The target is a bacterial corrinoid adenosyltransferase, an enzyme that attaches an adenosyl group to vitamin B12 and related molecules. The binder is a nanobody.

Target sequence: MTKKDKVMTRGGDKGETSLVDGSRIAKSSLRVNAYGTVDELNSVLGLVRCENLPDGLNDKILQLQNELFDLGCELATPAESAMAKNIPNVRQQQVDLLEQWLQETNDQLEPAGTFVLPGGSRASAALHLARTVTRRCERQLVALVESGEQINPCCLKFLNRLSDLCFVWARQCNDNGRSDVRWQPGPHIDD

Starting nanobody: QVQLQESGGGLEQPGGSLRLSCATSGVTVSNAIMGWYRQAPGKQRELVATFSFRGKGNYADFVEGRFTISRDNAKNTVYLQMNGLRPEDTAVYYCHAAGIGLGSLEWLHYWGQGTQVTVSS

The predicted pose of the binder on its target:
């Protein structure tokens, strides 16, 4: 017999959801907003992986998707919960790896000279979207921290580095910056 | 339907052993955080052990190395090996599953009916 997965639960019909420890929380809460936006970021990275990417980049993004799923689960786990030990935590070594990838990628880019507009290749455009969604994840995580929640500092560091990494990967996907679309301040303003 | 069916409880002497089983259907034990909880009369339900997605057992401090959680994916079954039983281990033991809904970020929680463990004083 074929097992069927349960998709619809109706447990959220009253504007609440369950955290990993079974506690109920409003879907509008800072915590739900934070990990919900991490899920959105992960979905955008899924779209990036649909594009034609430089060799090796697809696998790195898949690794990041697994790590972002873990990060989302960590954000859904109050620090004092007995369930906290079951959830992978973002570690400094993961942040360090993003820094390494960022440096290696950036070293091969053509100098930009000016600000870069989102666009160019399809992969670059999608990575710029991922960059901005990552920045929103950061803002929501900062709000969660400021509300008094105990949050692993590596989560914010990871997101911060990831937004920069998405930027340099977006440039990488524009022939290492050679086909970037560059900002021209006030191009239609006559003095 | 998700069903969690515990078995293996019973009466035991201090220092004895029991093996609890949780036969599970409707959720795959490798895709959930599986756990054992216990509740003594008049007390709150408390976590005993969990088995993480990565296959790591985690235990409450009071376990003190006496219990081992394990999983058999082929049988879709989770176990709690209880050694060195003490009278204070007397409780109803519940199997628990926490999984993520396949179209949502909502955590779904399922409980068994419980199995009685009694350790004579």
């Amino acid at each position: 017999m074929t097992k069927k997965d349960k998709v619809m639960t109706r447990g959220g019909d009253k504007g609440e959801t369950s955290l990993v420890d079974g506690s109920r929380i409003a879907k509008s809460s800072l915590r739900v907003n934070a990990y919900g936006t991490v899920d959105e970021l992960n979905s955008v990275l899924g779209l990036v992986r649909c594009e034609n990417l430089p060799d090796g980049l697809n696998d790195k993004i898949l690794q990041l998707q697994n790590e972002l799923f873990d990060l989302g689960c960590e954000l859904a786990t109050p620090a004092e919960s007995a369930m906290a030990k079951n959830i992978p935590n973002v570690r400094q070594q993961q942040v360090d790896l993003l820094e390494q990838w960022l440096q290696e990628t950036n070293d091969q880019l053509e100098p930009a000279g000016t600000f870069v507009l989102p666009g160019g290749s399809r992969a670059s455009a999608a990575l710029h979207l991922a960059r901005t969604v990552t920045r929103r994840c950061e803002r929501q995580l900062v709000a969660l921290v400021e509300s008094g929640e105990q949050i692993n500092p590596c989560c914010l560091k990871f997101l911060n580095r990831l937004s920069d990494l998405c930027f340099v990967w977006a440039r990488q996907c524009n022939d290492n910056g050679r086909s970037d679309v560059r900002w021209q301040p006030g191009p239609h303003i006559d003095d | 339907q998700v069903q969690l069916q515990e078995s293996g409880g019973g009466l035991e002497q201090p220092g004895g052993s029991l093996r609890l089983s949780c036969a599970t259907s409707g959720v795959t034990v490798s895709n959930a955080i599986m756990g054992w909880y216990r509740q003594a009369p008049g007390k709150q339900r408390e976590l005993v052990a969990t088995f993480s997605f990565r296959g790591k057992g985690n235990y409450a401090d009071f376990v003190e190395g006496r219990f081992t959680i394990s999983r058999d994916n082929a049988k879709n079954t989770v176990y709690l090996q209880m050694n060195g039983l003490r009278p204070e281990d007397t409780a109803v033991y519940y199997c628990h599953a926490a999984g993520i809904g396949l179209g949502s970020l909502e955590w779904l929680h399922y409980w068994g009916q419980g199995t009685q463990v009694t350790v004579s004083s």

Both chains are numbered sequentially, without an antibody numbering scheme. The site combines target strands around S18 and R24, helices bearing D39, F69, C73 and N86, and neighbouring loops. At the start, the nanobody's CDR3 lies against the strands and reaches D39, F69 and C73, while CDR1 and CDR2 meet the stretch from M83 to N86.

Nothing here is measured in a lab: the structures and the outcomes all come from computer prediction. Each mutant carries replacements in the nanobody and is compared with the template, the best design up to that point.

## Mutant 1

Is the L105S, W107G mutant a tighter or a looser binder than the template? Far looser, in the prediction, so the template stays.

In CDR3, L105 rests against target Y35 and D39. W107 lies against target S18, L19, V20 and C73, and its backbone hydrogen-bonds to that of S18. The mutant cannot be placed reliably. Both replacements remove hydrophobic bulk, and glycine may also loosen the backbone pairing, but their effects cannot be separated.

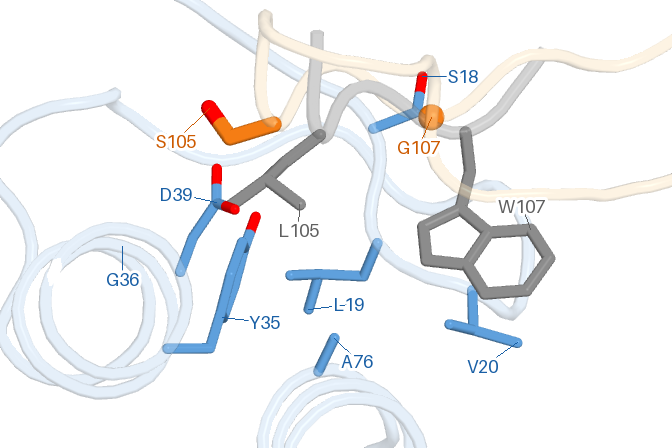
W107G and L105S are shown near target S18, L19, V20, Y35 and D39, with old side chains gray, new ones orange and target residues blue. These views use one predicted model apiece and draw its polar contacts as dashes; the text counts only contacts that most of the models share.

## Mutant 2

Is binding gained or reduced with F51L and I100L? Neither; predicted binding is about the same, and the template is kept.

Position 51 in CDR2 only grazes target N86 with either side chain. In CDR3, leucine leans on target F69 just as isoleucine does, and the nanobody's S52 adds a backbone hydrogen bond to target N86. These hydrophobic swaps seem to leave the fit largely intact.

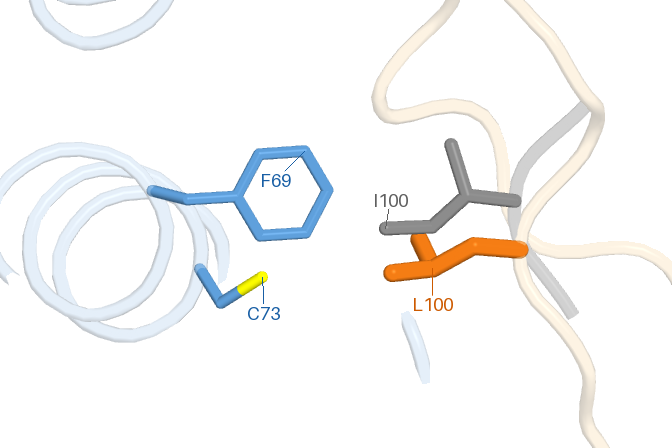
I100L is shown beside target F69 and C73.

## Mutant 3

Do A98D and Y110E strengthen binding? No, predicted binding gets weaker, and both are dropped.

In CDR3, A98 only brushes target V20 and M83, and Y110 brushes target K6. The mutant has no dependable modelled placement, and such faint contacts do not explain why. One possibility is that aspartate's charge sits poorly beside the hydrophobic V20 and M83.

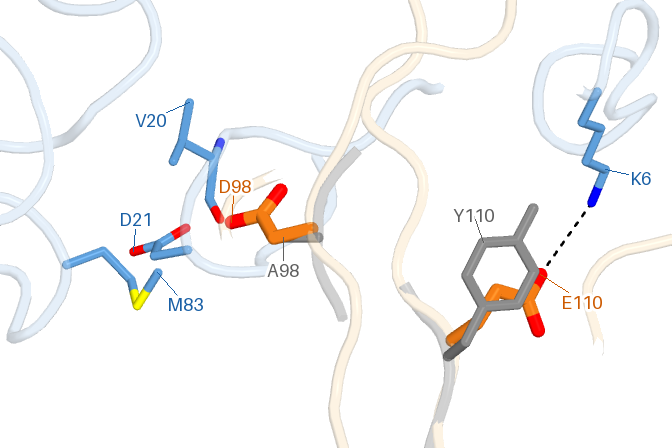
A98D and Y110E are shown with target K6, V20, D21 and M83.

## Mutant 4

Are R54W, G57D and L102M likely to harm binding? No, they are predicted to help, and this mutant becomes the template.

In CDR2, R54 has no lasting contact, whereas W54 hydrogen-bonds to target D70 and fits against D70, C73, I87 and P88. Tryptophan offers a broad ring for the nonpolar surface and an NH for the carboxylate. D57 only skims target N86, which G57 does not reach, and M102 in CDR3 keeps leucine's contact with target D5.

The nanobody's S52 and K56 gain hydrogen bonds to target N86, while N58 loses its own. W54 looks like the main contributor, though it is not tested alone.

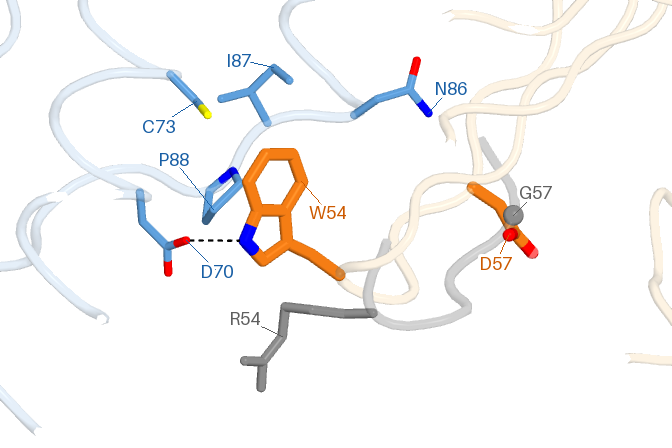
R54W and G57D are shown with target D70, C73, N86, I87 and P88.

## Mutant 5

Does the K56D, E106N mutant bind more tightly or more loosely? More loosely, by prediction, so the template stands.

K56 in CDR2 lies along target N86, I87 and P88 and hydrogen-bonds to N86 through its backbone; the shorter aspartate hardly reaches N86. In CDR3, E106 has a salt bridge to target R24 and a hydrogen bond to T9, which neutral asparagine trades for a hydrogen bond to T17. The nanobody's S52 and N58 also lose hydrogen bonds. Lost reach and lost charge pairing could both matter.

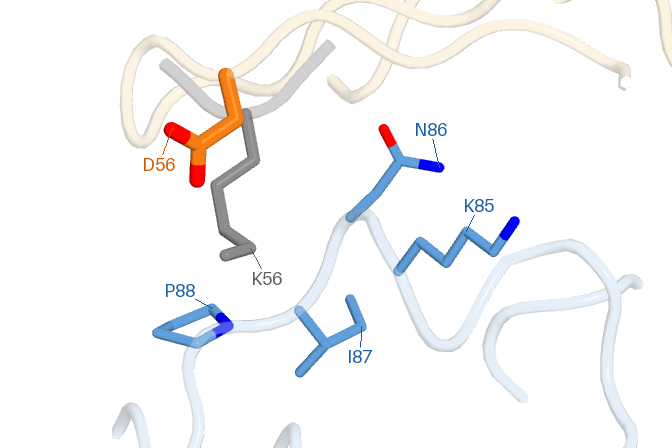
K56D is shown beside target K85, N86, I87 and P88.

## Mutant 6

Do W54Y, L105K and W107I bring a gain or a loss in binding? A large predicted loss, and none is kept.

No reliable complex emerges. The template's W54 sits against target D70 and P88, L105 against D39, and W107 against L19, V20 and C73. Lysine might in principle pair with D39, but any such benefit is hidden in a mutant that also gives up both tryptophans.

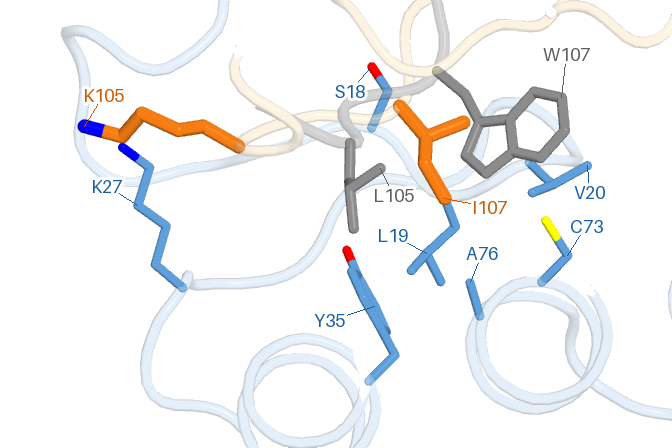
W107I and L105K are shown with target S18, L19, V20, Y35 and C73.

## Mutant 7

Do W54F, L105I and W107M make binding stronger? No, it is predicted to be far weaker, and the template remains.

These replacements are all hydrophobic, yet the docking is again uncertain. Phenylalanine cannot donate W54's hydrogen bond to target D70, isoleucine changes the shape facing target D39, and methionine lacks W107's flat face for target L19 and V20. Hydrophobicity alone appears insufficient somewhere in this set.

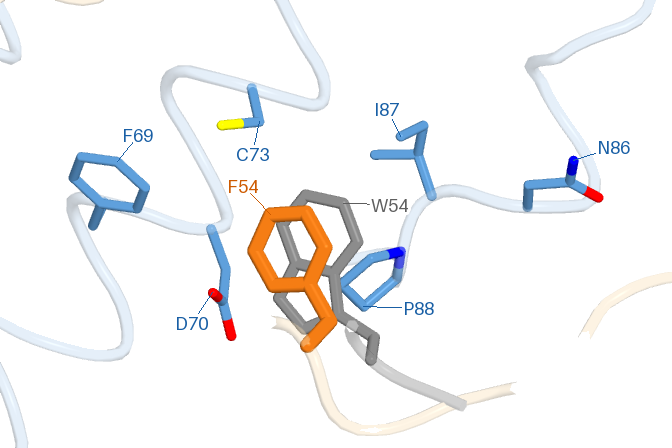
W54F is shown among target F69, D70, C73, I87 and P88.

## Mutant 8

Are G26S, S52D and W54Y likely to be harmful? Yes, they are predicted to weaken binding greatly, and are discarded.

G26 in CDR1 makes no regular contact, while S52 sits against target N86 and hydrogen-bonds to its backbone. The mutant's position is unresolved. Aspartate cannot donate a side-chain hydrogen bond as serine can, and tyrosine may fit the surface by target D70 less well than W54. Either could account for the loss.

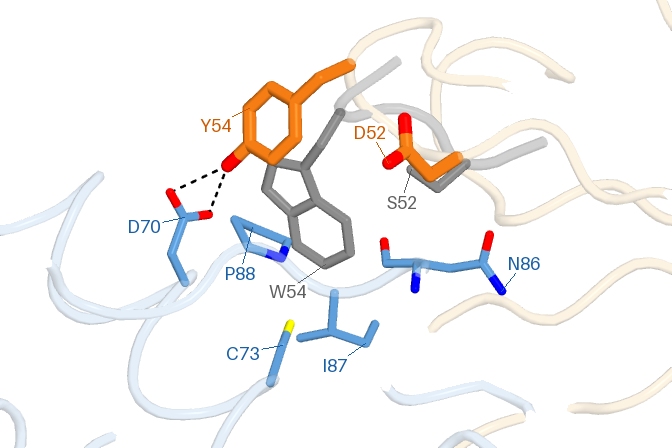
W54Y and S52D are shown with target D70, C73, N86, I87 and P88.

## Mutant 9

Is the W54R, W107F mutant tighter or looser than the template? It is computed to be far looser, so the template is unchanged.

No trustworthy arrangement replaces the contacts of W54 around target D70 or of W107 along target S18 to V20. Since the starting design docks with arginine at 54, this suggests that even an aromatic substitute serves poorly at 107, though the backgrounds differ.

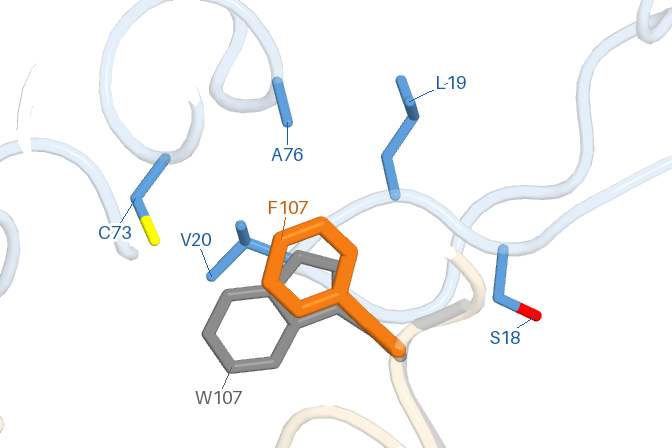
W107F is shown beside target S18, L19, V20 and C73.

## Mutant 10

Is binding gained or reduced with G99E and I100L? Gained, according to the prediction, and both enter the template.

In CDR3, G99 has no stable contact, but E99 reaches target K6 and forms a salt bridge. L100 keeps the contact with target F69. The nanobody's G26 gains a backbone hydrogen bond to K6, while W107 loses touch with target C73. Because I100L was part of a neutral mutant earlier, the new charge pair is the likelier cause.

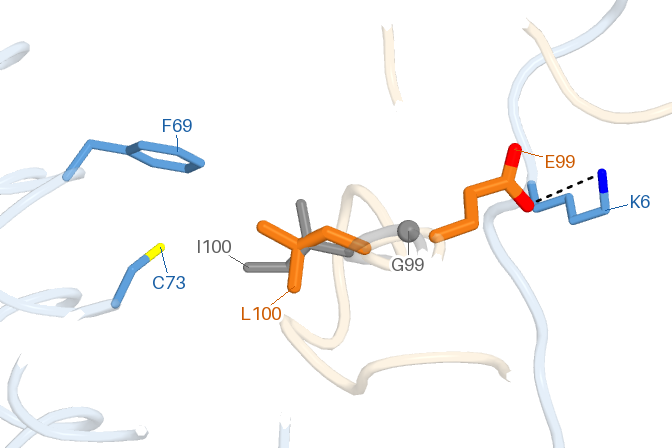
I100L and G99E are shown with target K6, F69 and C73.

## Mutant 11

Do W54D, E106D and L108V strengthen binding? No, modelled binding falls sharply, and the template is retained.

D54 loses tryptophan's contacts and would bring a like charge toward target D70. D106 keeps glutamate's charge but is shorter, and it hydrogen-bonds to target T17 instead of engaging T9 and R24. V108 touches target T9 as leucine does. The nanobody's K56 leaves target N86, and new contacts there from T50, S52 and N58 evidently do not compensate.

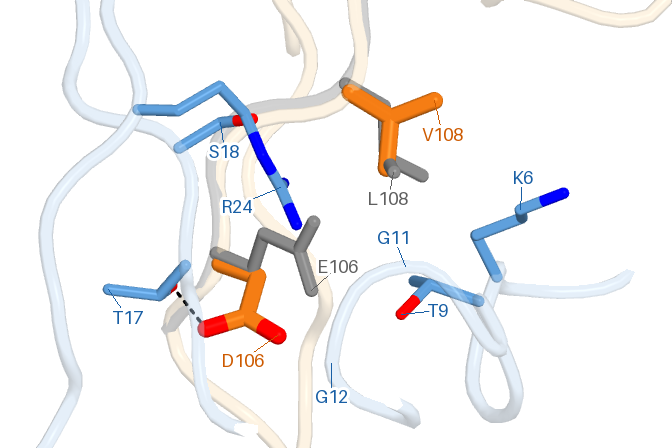
E106D and L108V are shown with target T9, G11, T17, S18 and R24.

## Mutant 12

Are W54V and N58D likely to hurt binding? Yes, the predicted harm is large, and neither is carried forward.

Valine merely grazes target N86 and P88, probably too small to span the surface W54 covers. D58 still touches target K85 but loses asparagine's hydrogen bond to the backbone of A82, as expected when a donor is removed. The nanobody's S52 and K56 lose their hydrogen bonds to target N86, although L105 gains contact with F69.

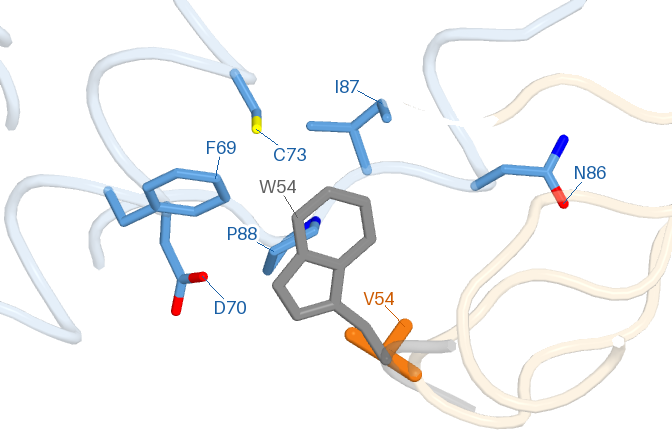
W54V is shown among target D70, C73, N86, I87 and P88.

## Mutant 13

Does the N31R, H96F mutant bind more tightly or more loosely? More tightly, in the prediction, and it becomes the template.

Neither original residue holds a steady contact. R31 in CDR1 now forms a salt bridge with target D5, and F96 at the base of CDR3 settles against target M83, a natural hydrophobic partner. Either may supply the gain. The nanobody's N58 regains its hydrogen bond to target N86, while E99 loses its salt bridge to K6, so that pair appears dispensable here.

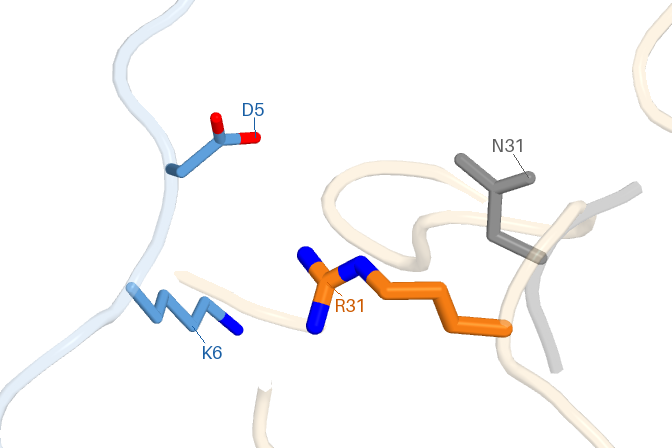
N31R is shown beside target D5 and K6.

## Mutant 14

Do S52L and D57I raise or lower binding? They are predicted to lower it greatly, so the template stays.

The mutant has no well-defined placement. Leucine removes the S52 hydroxyl and adds bulk beside target N86, while D57 has only glancing contact with target K85 and N86. Together with the S52D mutant, this suggests that position 52 prefers a small hydrogen-bond donor, though neither mutant isolates it.

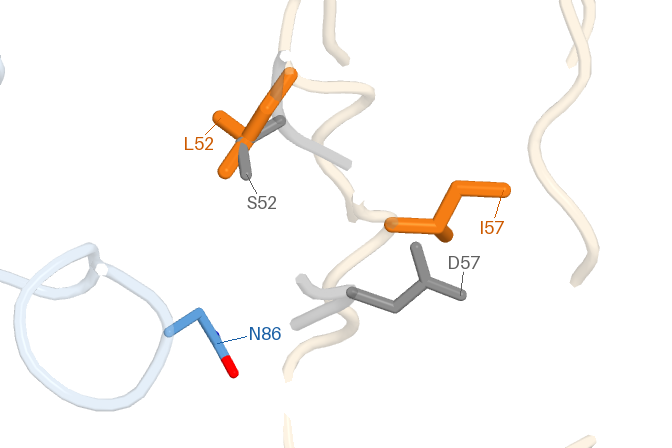
S52L and D57I are shown next to target N86.

## Mutant 15

Do W54R and S104G strengthen binding? No, predicted binding is far weaker, and both are left out.

R54 forms a salt bridge with target D70 and touches P88, but lacks tryptophan's contacts with C73 and I87. The nanobody's K56 also stops lying along target N86 to P88. In CDR3, G104 loses serine's faint contact with target T9, while L105 gains backbone hydrogen bonds to T17 and Y35. A salt bridge seems a poor trade for the ring's broad fit, although glycine's flexibility may contribute.

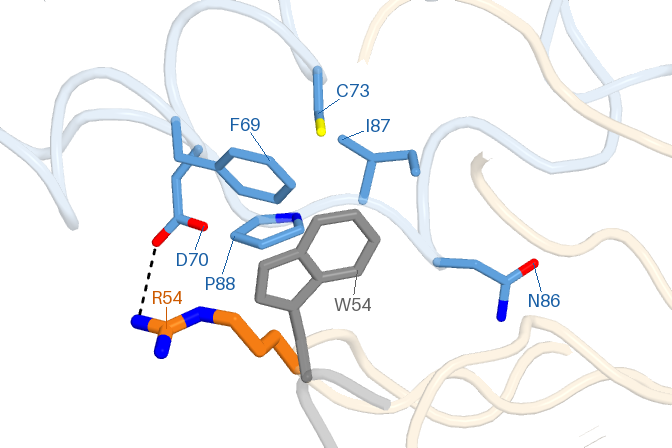
W54R is shown among target D70, C73, N86, I87 and P88.

## What the target asks of a binder

The best design is mutant 13, which carries N31R, R54W, G57D, H96F, G99E, I100L and L102M. It is predicted to bind far better than the start, with a confidently modelled interface.

Final nanobody: QVQLQESGGGLEQPGGSLRLSCATSGVTVSRAIMGWYRQAPGKQRELVATFSFWGKDNYADFVEGRFTISRDNAKNTVYLQMNGLRPEDTAVYYCFAAELGMGSLEWLHYWGQGTQVTVSS

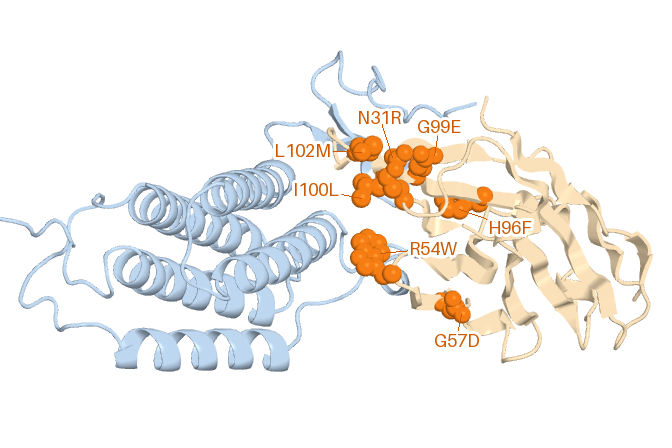
The whole final complex is shown with the target pale blue, the binder pale orange and the side chains that differ from the start as orange spheres.

The predictions favor tryptophan at nanobody position 54, against target D70, C73, I87 and P88, and at 107, along the target strand at S18. Every mutant that gives up either is predicted to bind far worse, though always with other replacements present.

Around target N86, they favor a small donor at 52, a long side chain at 56 and asparagine at 58. Hydrophobic side chains suit 96 against target M83, 100 against F69, and 105 against D39 and F69. Charges appear useful where they reach a partner: R31 to target D5, E106 to R24 and, less certainly, E99 to K6.

The predictions argue against shrinking either tryptophan, shortening or neutralizing E106, crowding position 52, and placing aspartate at 52, 54, 56, 58 or 98.